# Designing a nanobody against a winged helix-turn-helix protein

The target is a winged helix-turn-helix domain-containing protein from Enterobacterales.

Target sequence: MSPIEEIRFGEWRLYPALRLLLHRETAVQLTTRAFDVLLELIRAEGEPLSKDMLLTRVWGNEVVEENNLQAQISAIRRVLGKDRNLIVTEFGHGYRFAGILHHPSSSSSPQASPLVQSSALLTPLLGRG

Starting nanobody, numbered sequentially: QVQLVESGGGVVQPGRSLRLSCAASGSTSRIVAMGWYRQAPGKQRELVASIIIGLGSTNYADSVKGRFTISRDNSKNTMYLQMNSLKPEDTAVYYCYAFALYRDPGGDYETETYWGQGTQVTVSS

Backbone model:
Amino acid sequence: MSPIEEIRFGEWRLYPALRLLLHRETAVQLTTRAFDVLLELIRAEGEPLSKDMLLTRVWGNEVVEENNLQAQISAIRRVLGKDRNLIVTEFGHGYRFAGILHHPSSSSSPQASPLVQSSALLTPLLGRG
Amino acid sequence: QVQLVESGGGVVQPGRSLRLSCAASGSTSRIVAMGWYRQAPGKQRELVASIIIGLGSTNYADSVKGRFTISRDNSKNTMYLQMNSLKPEDTAVYYCYAFALYRDPGGDYETETYWGQGTQVTVSS
Repeated sequence: MSPIEEIRFGEWRLYPALRLLLHRETAVQLTTRAFDVLLELIRAEGEPLSKDMLLTRVWGNEVVEENNLQAQISAIRRVLGKDRNLIVTEFGHGYRFAGILHHPSSSSSPQASPLVQSSALLTPLLGRG
Repeated sequence: QVQLVESGGGVVQPGRSLRLSCAASGSTSRIVAMGWYRQAPGKQRELVASIIIGLGSTNYADSVKGRFTISRDNSKNTMYLQMNSLKPEDTAVYYCYAFALYRDPGGDYETETYWGQGTQVTVSS
């Protein structure tokens, strides 16, 4: 049985497969869309994602306005509270995640740079990817 | 340690309903989330529905939203999945899961995921 993927940043833990976000030991609520937006930003690992990229990746084939994305960003920031600066607006370009990410394993000891990663970890039970 | 036992699977015609049950026993006080995954032959496991303990909030895969309802009976440590308007694409082995959080002696948190053995749901056209 493979372990559930865990992503850590600061005092937060995110479990994509369980759609669970913890602050310390406490579960924190996000809507489905807010969770998906946060996850896309985290998986971009500090690279900005344009508004159009986020709309396409999270809403897919749906035609939605940019104010729906802005509402999700605001909801994420509200949940993050004092850590709201982890979601950075790149004016004219989109949004990015500015936090330092940790994957709890000995081979992935905390990295000095969140932009340096090895995403080659096999997740055979989740996403084939 | 947590033990999960699913029941309620079977073979049904499209449009019919089934109700799955997941009974949890053992050290259940550490569970922070429970839910259902399913796996069709040759496909990856996918989330069907989840409930976060404490908050009570529920989440559903888009493909089952409006048709499936997750619920919980705290007095019996039992979680249910009501599956209405079943379709052939709902055919899969359904797994109950529980996700638990342990405080280790060093003050950090270790995680544990418990899975049931699965119950087959077959929707034949």

The structures here are computed, so every effect on binding is a prediction rather than a measurement.

## CDR3 and CDR1 near target Y15, L22 and E25

Round 1 makes R103F+T111S. Binder R103 forms a salt bridge with target E25, and T111 rests against target Y15. The variant's predicted affinity is lower than the starting design's. No reliable bound structure emerges, so neither substitution can be singled out, and both are dropped.

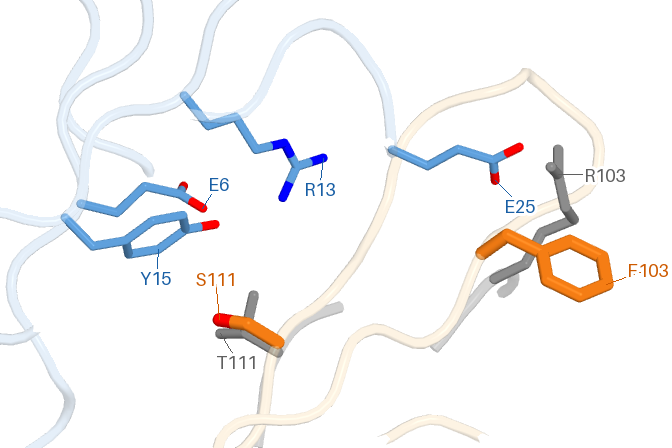
R103F+T111S overlaid on the earlier pose, with old side chains gray, new ones orange and target E6, R13, Y15 and E25 blue. Throughout, dashed lines are the polar contacts of just the one model drawn; the text counts only contacts that most of the models share.

Round 2 tries V32L+D104N. Binder V32 grazes target L20, while D104 has no stable contact. The model expects binding to rise, and both substitutions are kept. L32 meets target L22, N104 stays free, and the binder shifts, giving up contacts made by its Y37, L47 and S57. Leucine's longer reach may improve hydrophobic packing.

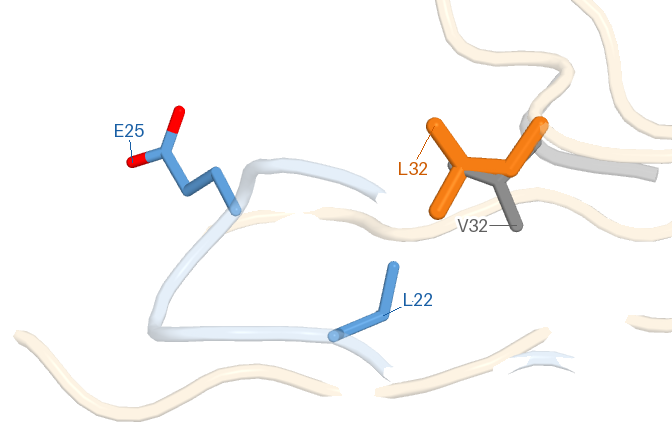
V32L near target L22 and E25, with the old binder overlaid on the new pose.

## CDR2 and CDR3 along target R19 to Q29

Round 3 tests L55F+E112F. Binder L55 lies against target A27 and V28, and E112 has no lasting partner. The variant is predicted to bind about on par with the best design so far and is not kept. The pose moves and F55 also reaches target Q29, while F112 stays unengaged. Covering more of this loop apparently adds little.

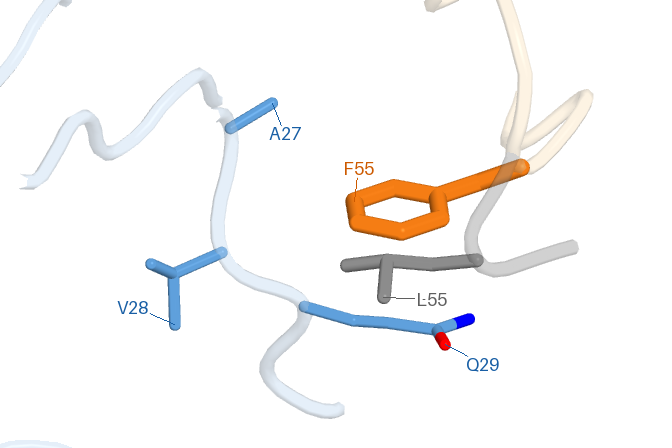
L55F beside target A27, V28 and Q29.

Round 4 makes S57H+R103H, at binder positions that now lack steady contacts. Incorporating the pair is predicted to reduce affinity, so it is set aside. H57 leans on target Q29, and H103 brushes target E25. These contacts do not explain the decline.

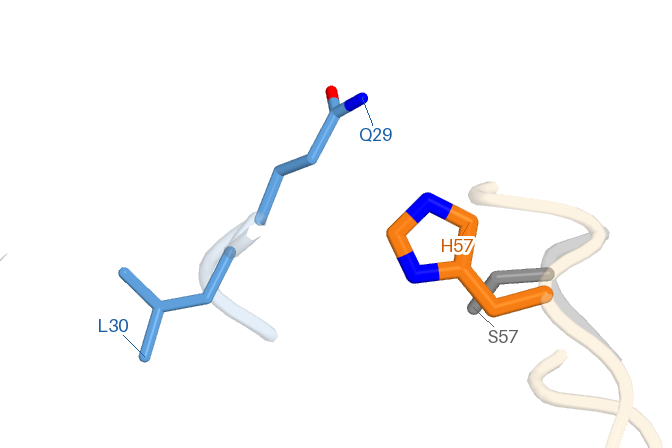
S57H beside target Q29 and L30.

Round 5 introduces A100P+L101N. Binder A100 has no stable partner, and L101 sits against target E25. Predicted affinity is far lower than that of the best design so far, which stands. N101 keeps that contact and hydrogen-bonds to target R13 and the E25 backbone, but the pose changes and binder Y109 loses its backbone hydrogen bond to target R13. Proline may distort CDR3, or asparagine may be costly to bury.

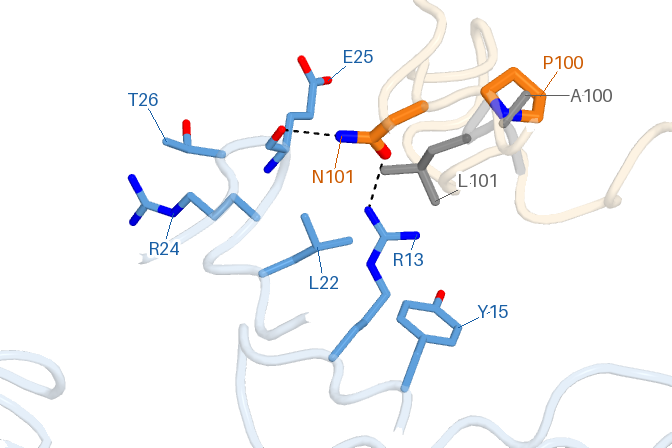
A100P+L101N among target R13, Y15, L22 and E25.

Round 6 tries N59E+D108Q. Binder N59 touches target R19, and D108 forms a salt bridge with target R8. The model expects binding to fall, and the pair is dropped. In a shifted pose, E59 gains a salt bridge to target R19 while Q108 holds nothing steadily. The new ion pair may not repay the lost one.

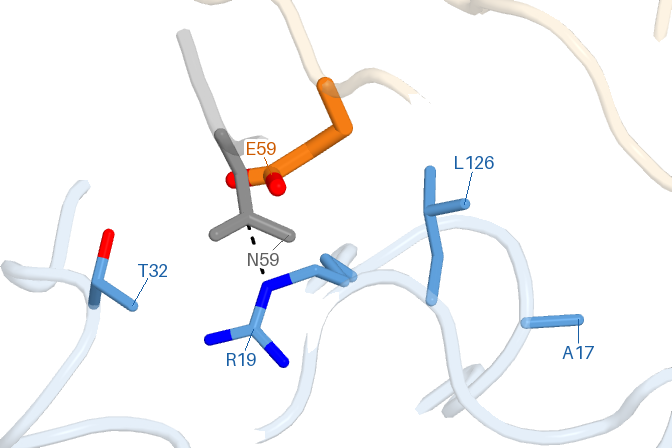
N59E near target A17 and R19.

## The hydrophobic patch around target Y15 and the Q29 loop

Round 7 makes F99L+Y109W. Binder F99 spans target I4, Y15, L18 and L20. Binder Y109 touches target E25 and makes a backbone hydrogen bond to target R13. The variant is predicted to bind more tightly and becomes the best design so far. L99 contacts only target Y15, and W109 preserves the tyrosine's interactions. Binder E110 gains a salt bridge to target R13, and T111 a hydrogen bond to target Y15. A smaller side chain at 99 may let CDR3 settle closer, though tryptophan could also contribute.

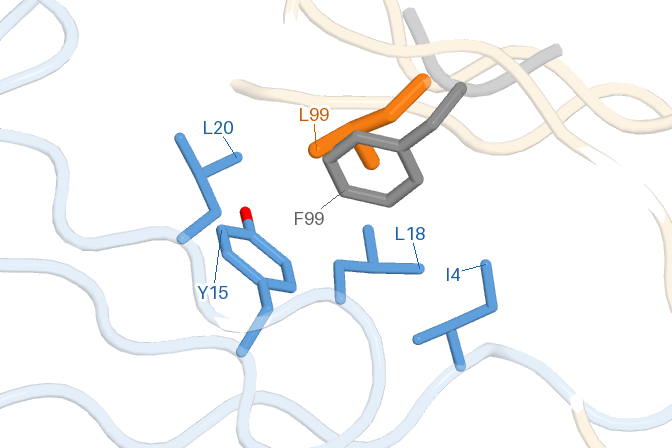
F99L facing target I4, Y15, L18 and L20.

Round 8 tests L55I+L99E. Binder L55 now touches target A27 and Q29, and L99 meets target Y15. Incorporating both is expected to reduce affinity sharply, and neither is kept. The binder cannot be placed with confidence. Burying a carboxylate in a hydrophobic patch is a plausible cause.

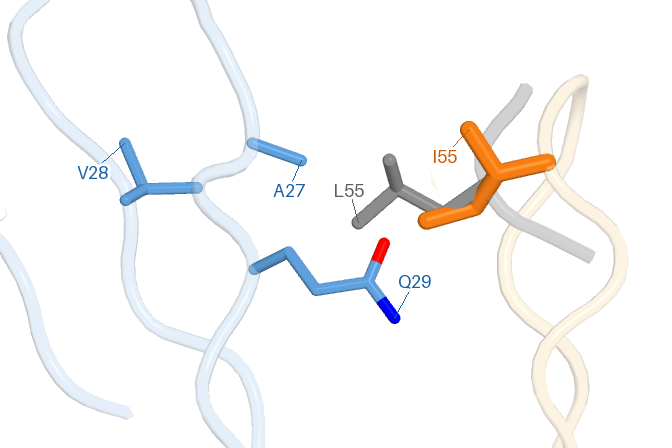
L55I overlaid on the earlier pose beside target A27, V28 and Q29.

Round 9 introduces T28G+S57N, where neither binder residue engages the target steadily. Modelled affinity appears higher, and both substitutions carry forward. G28 remains free, while N57 hydrogen-bonds to target Q29. Binder R30 and W109 also gain hydrogen bonds to target E25, the former to its backbone. Asparagine's amide may suit the glutamine opposite, and glycine may help CDR1 adjust.

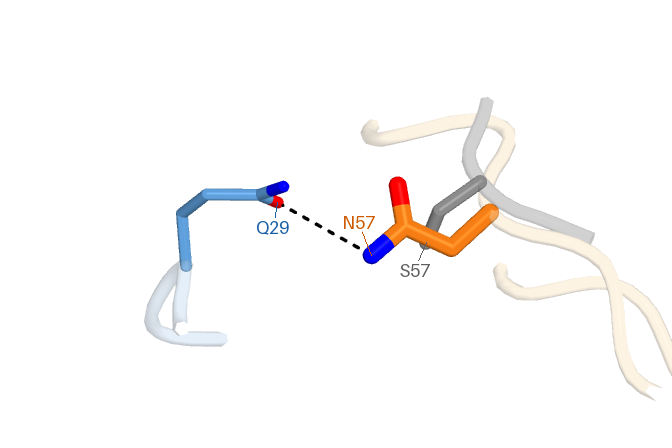
S57N beside target Q29.

Round 10 tries N59Y+L99D. Binder N59 hydrogen-bonds to the backbone of target A17 and touches R19, while L99 now rests on target Y15 and L18. The model expects binding to fall steeply, so the pair is discarded. No dependable pose results. Charge at 99 is again a suspect, although the bulky tyrosine may also interfere.

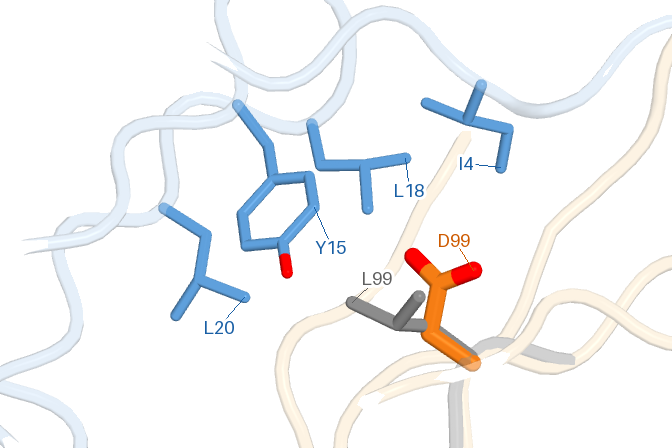
L99D overlaid on the earlier pose, facing target I4, Y15, L18 and L20.

Round 11 makes L99S+T111V. Binder L99 covers target Y15 and L18, and T111 hydrogen-bonds to target E6, R13 and Y15. The variant is expected to bind far more loosely than the best design so far and is dropped. S99 only skims target L18, and V111 simply leans on target Y15. The binder shifts, trading contacts at its positions 57, 59 and 97 for others at 37, 47 and 55. Serine probably offers too little nonpolar surface, and valine lacks threonine's hydrogen-bonding hydroxyl.

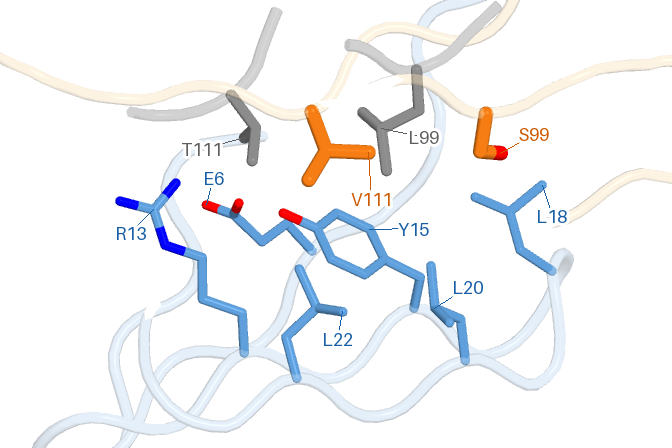
L99S+T111V among target E6, R13, Y15 and L18.

## The base of CDR3 near target I4

Round 12 tests Y97T+D108E. Binder Y97 lies against target I4 and L18, and D108 no longer has a steady partner. Incorporating the pair is predicted to boost affinity, and it is kept. T97 retains target I4, which binder W115 now also reaches, while E108 stays unengaged. Removing the tyrosine ring may make room for closer framework packing.

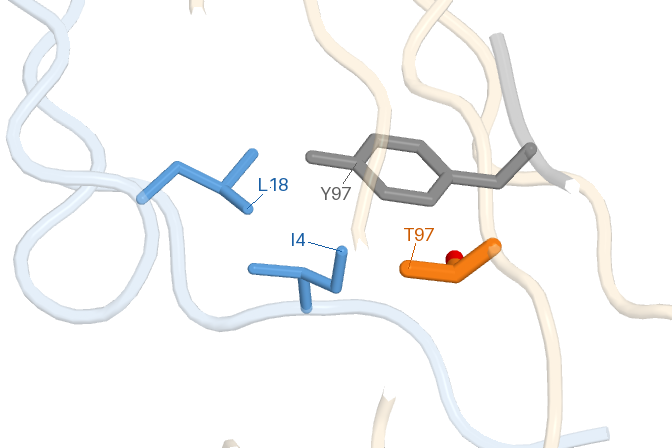
Y97T beside target I4 and L18.

## The CDR2 tip and the CDR3 face

Round 13 combines L55F+L99P. Binder L55 touches target A27, and L99 touches target Y15 and L18. Computed affinity is far lower than that of the best design so far, which stands. F55 spreads across target A27, V28 and Q29, P99 keeps leucine's partners, and binder L32 gains target L20. The contacts do not explain the loss. Since L55F was tolerated in round 3, suspicion falls on proline's restricted backbone.

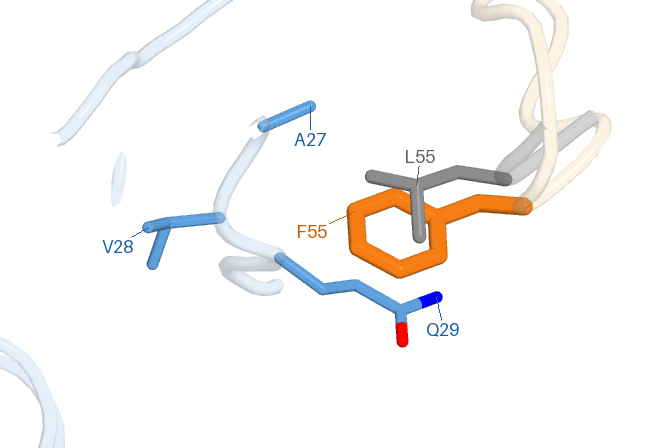
L55F against target A27, V28 and Q29.

Round 14 tries L55P+N57S. Binder L55 rests on target A27, and N57 hydrogen-bonds to target Q29. The model expects binding to fall, and neither substitution stays. The pose shifts, with P55 moving onto target Q29 and S57 still bonding to it. Because that bond survives, a reshaped CDR2 may be responsible.

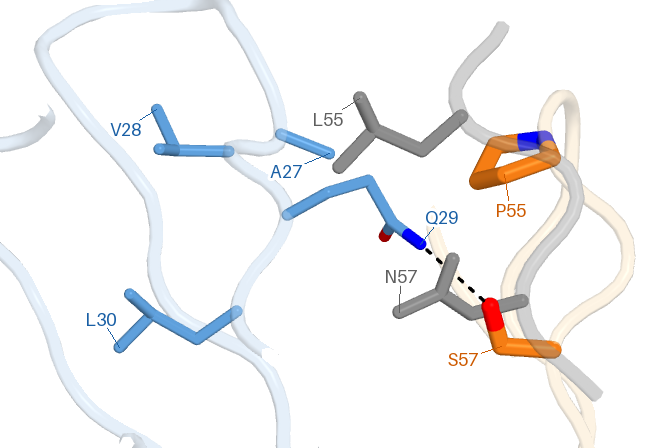
L55P+N57S along target A27, V28, Q29 and L30.

Round 15 makes L55V+T111D. Binder L55 contacts target A27, while T111 hydrogen-bonds to target E6, R13 and Y15. The variant is predicted to bind much more weakly and is discarded. V55 hardly reaches target Q29. D111 forms salt bridges with target R8 and R13 but sits near the negative target E6. Repulsion and the lost hydroxyl may outweigh those bridges, and poorer packing at 55 may add to the cost.

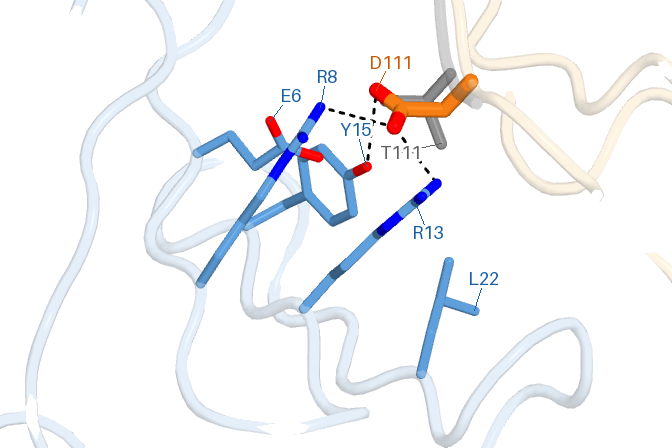
T111D among target E6, R8, R13 and Y15.

## What this target wants from a binder

The best design overall comes from round 12 and is predicted to bind far better than the start. It carries T28G+V32L+S57N+Y97T+F99L+D104N+D108E+Y109W.

Final sequence: QVQLVESGGGVVQPGRSLRLSCAASGSGSRILAMGWYRQAPGKQRELVASIIIGLGNTNYADSVKGRFTISRDNSKNTMYLQMNSLKPEDTAVYYCTALALYRNPGGEWETETYWGQGTQVTVSS

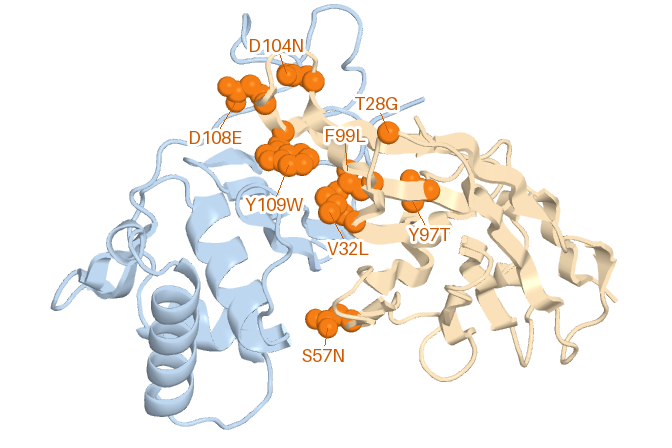
The final complex, with the target pale blue, the binder pale orange and side chains that differ from the start as orange spheres.

Because substitutions come in pairs, preferences at single positions are inferences. The predictions favor a closely fitted, largely hydrophobic center: binder L99 on target Y15 and L18, binder L32 on target L22, and binder I52 on target L20. A compact T97 shares target I4 with binder Y37, T113 and W115.

Around that center, they favor neutral hydrogen-bonding groups. Binder T111 serves target E6, R13 and Y15, while binder N57 and N59 bond to target Q29 and the A17 backbone, respectively. Aromatic W109 makes a backbone bond to target R13 and joins binder L101 against target E25. Leucine suffices at binder position 55.

The predictions disfavor variants with acidic or small polar residues at binder position 99, valine or aspartate at 111, or proline at 55, 99 or 100. They also caution against adding salt bridges at the expense of existing interactions.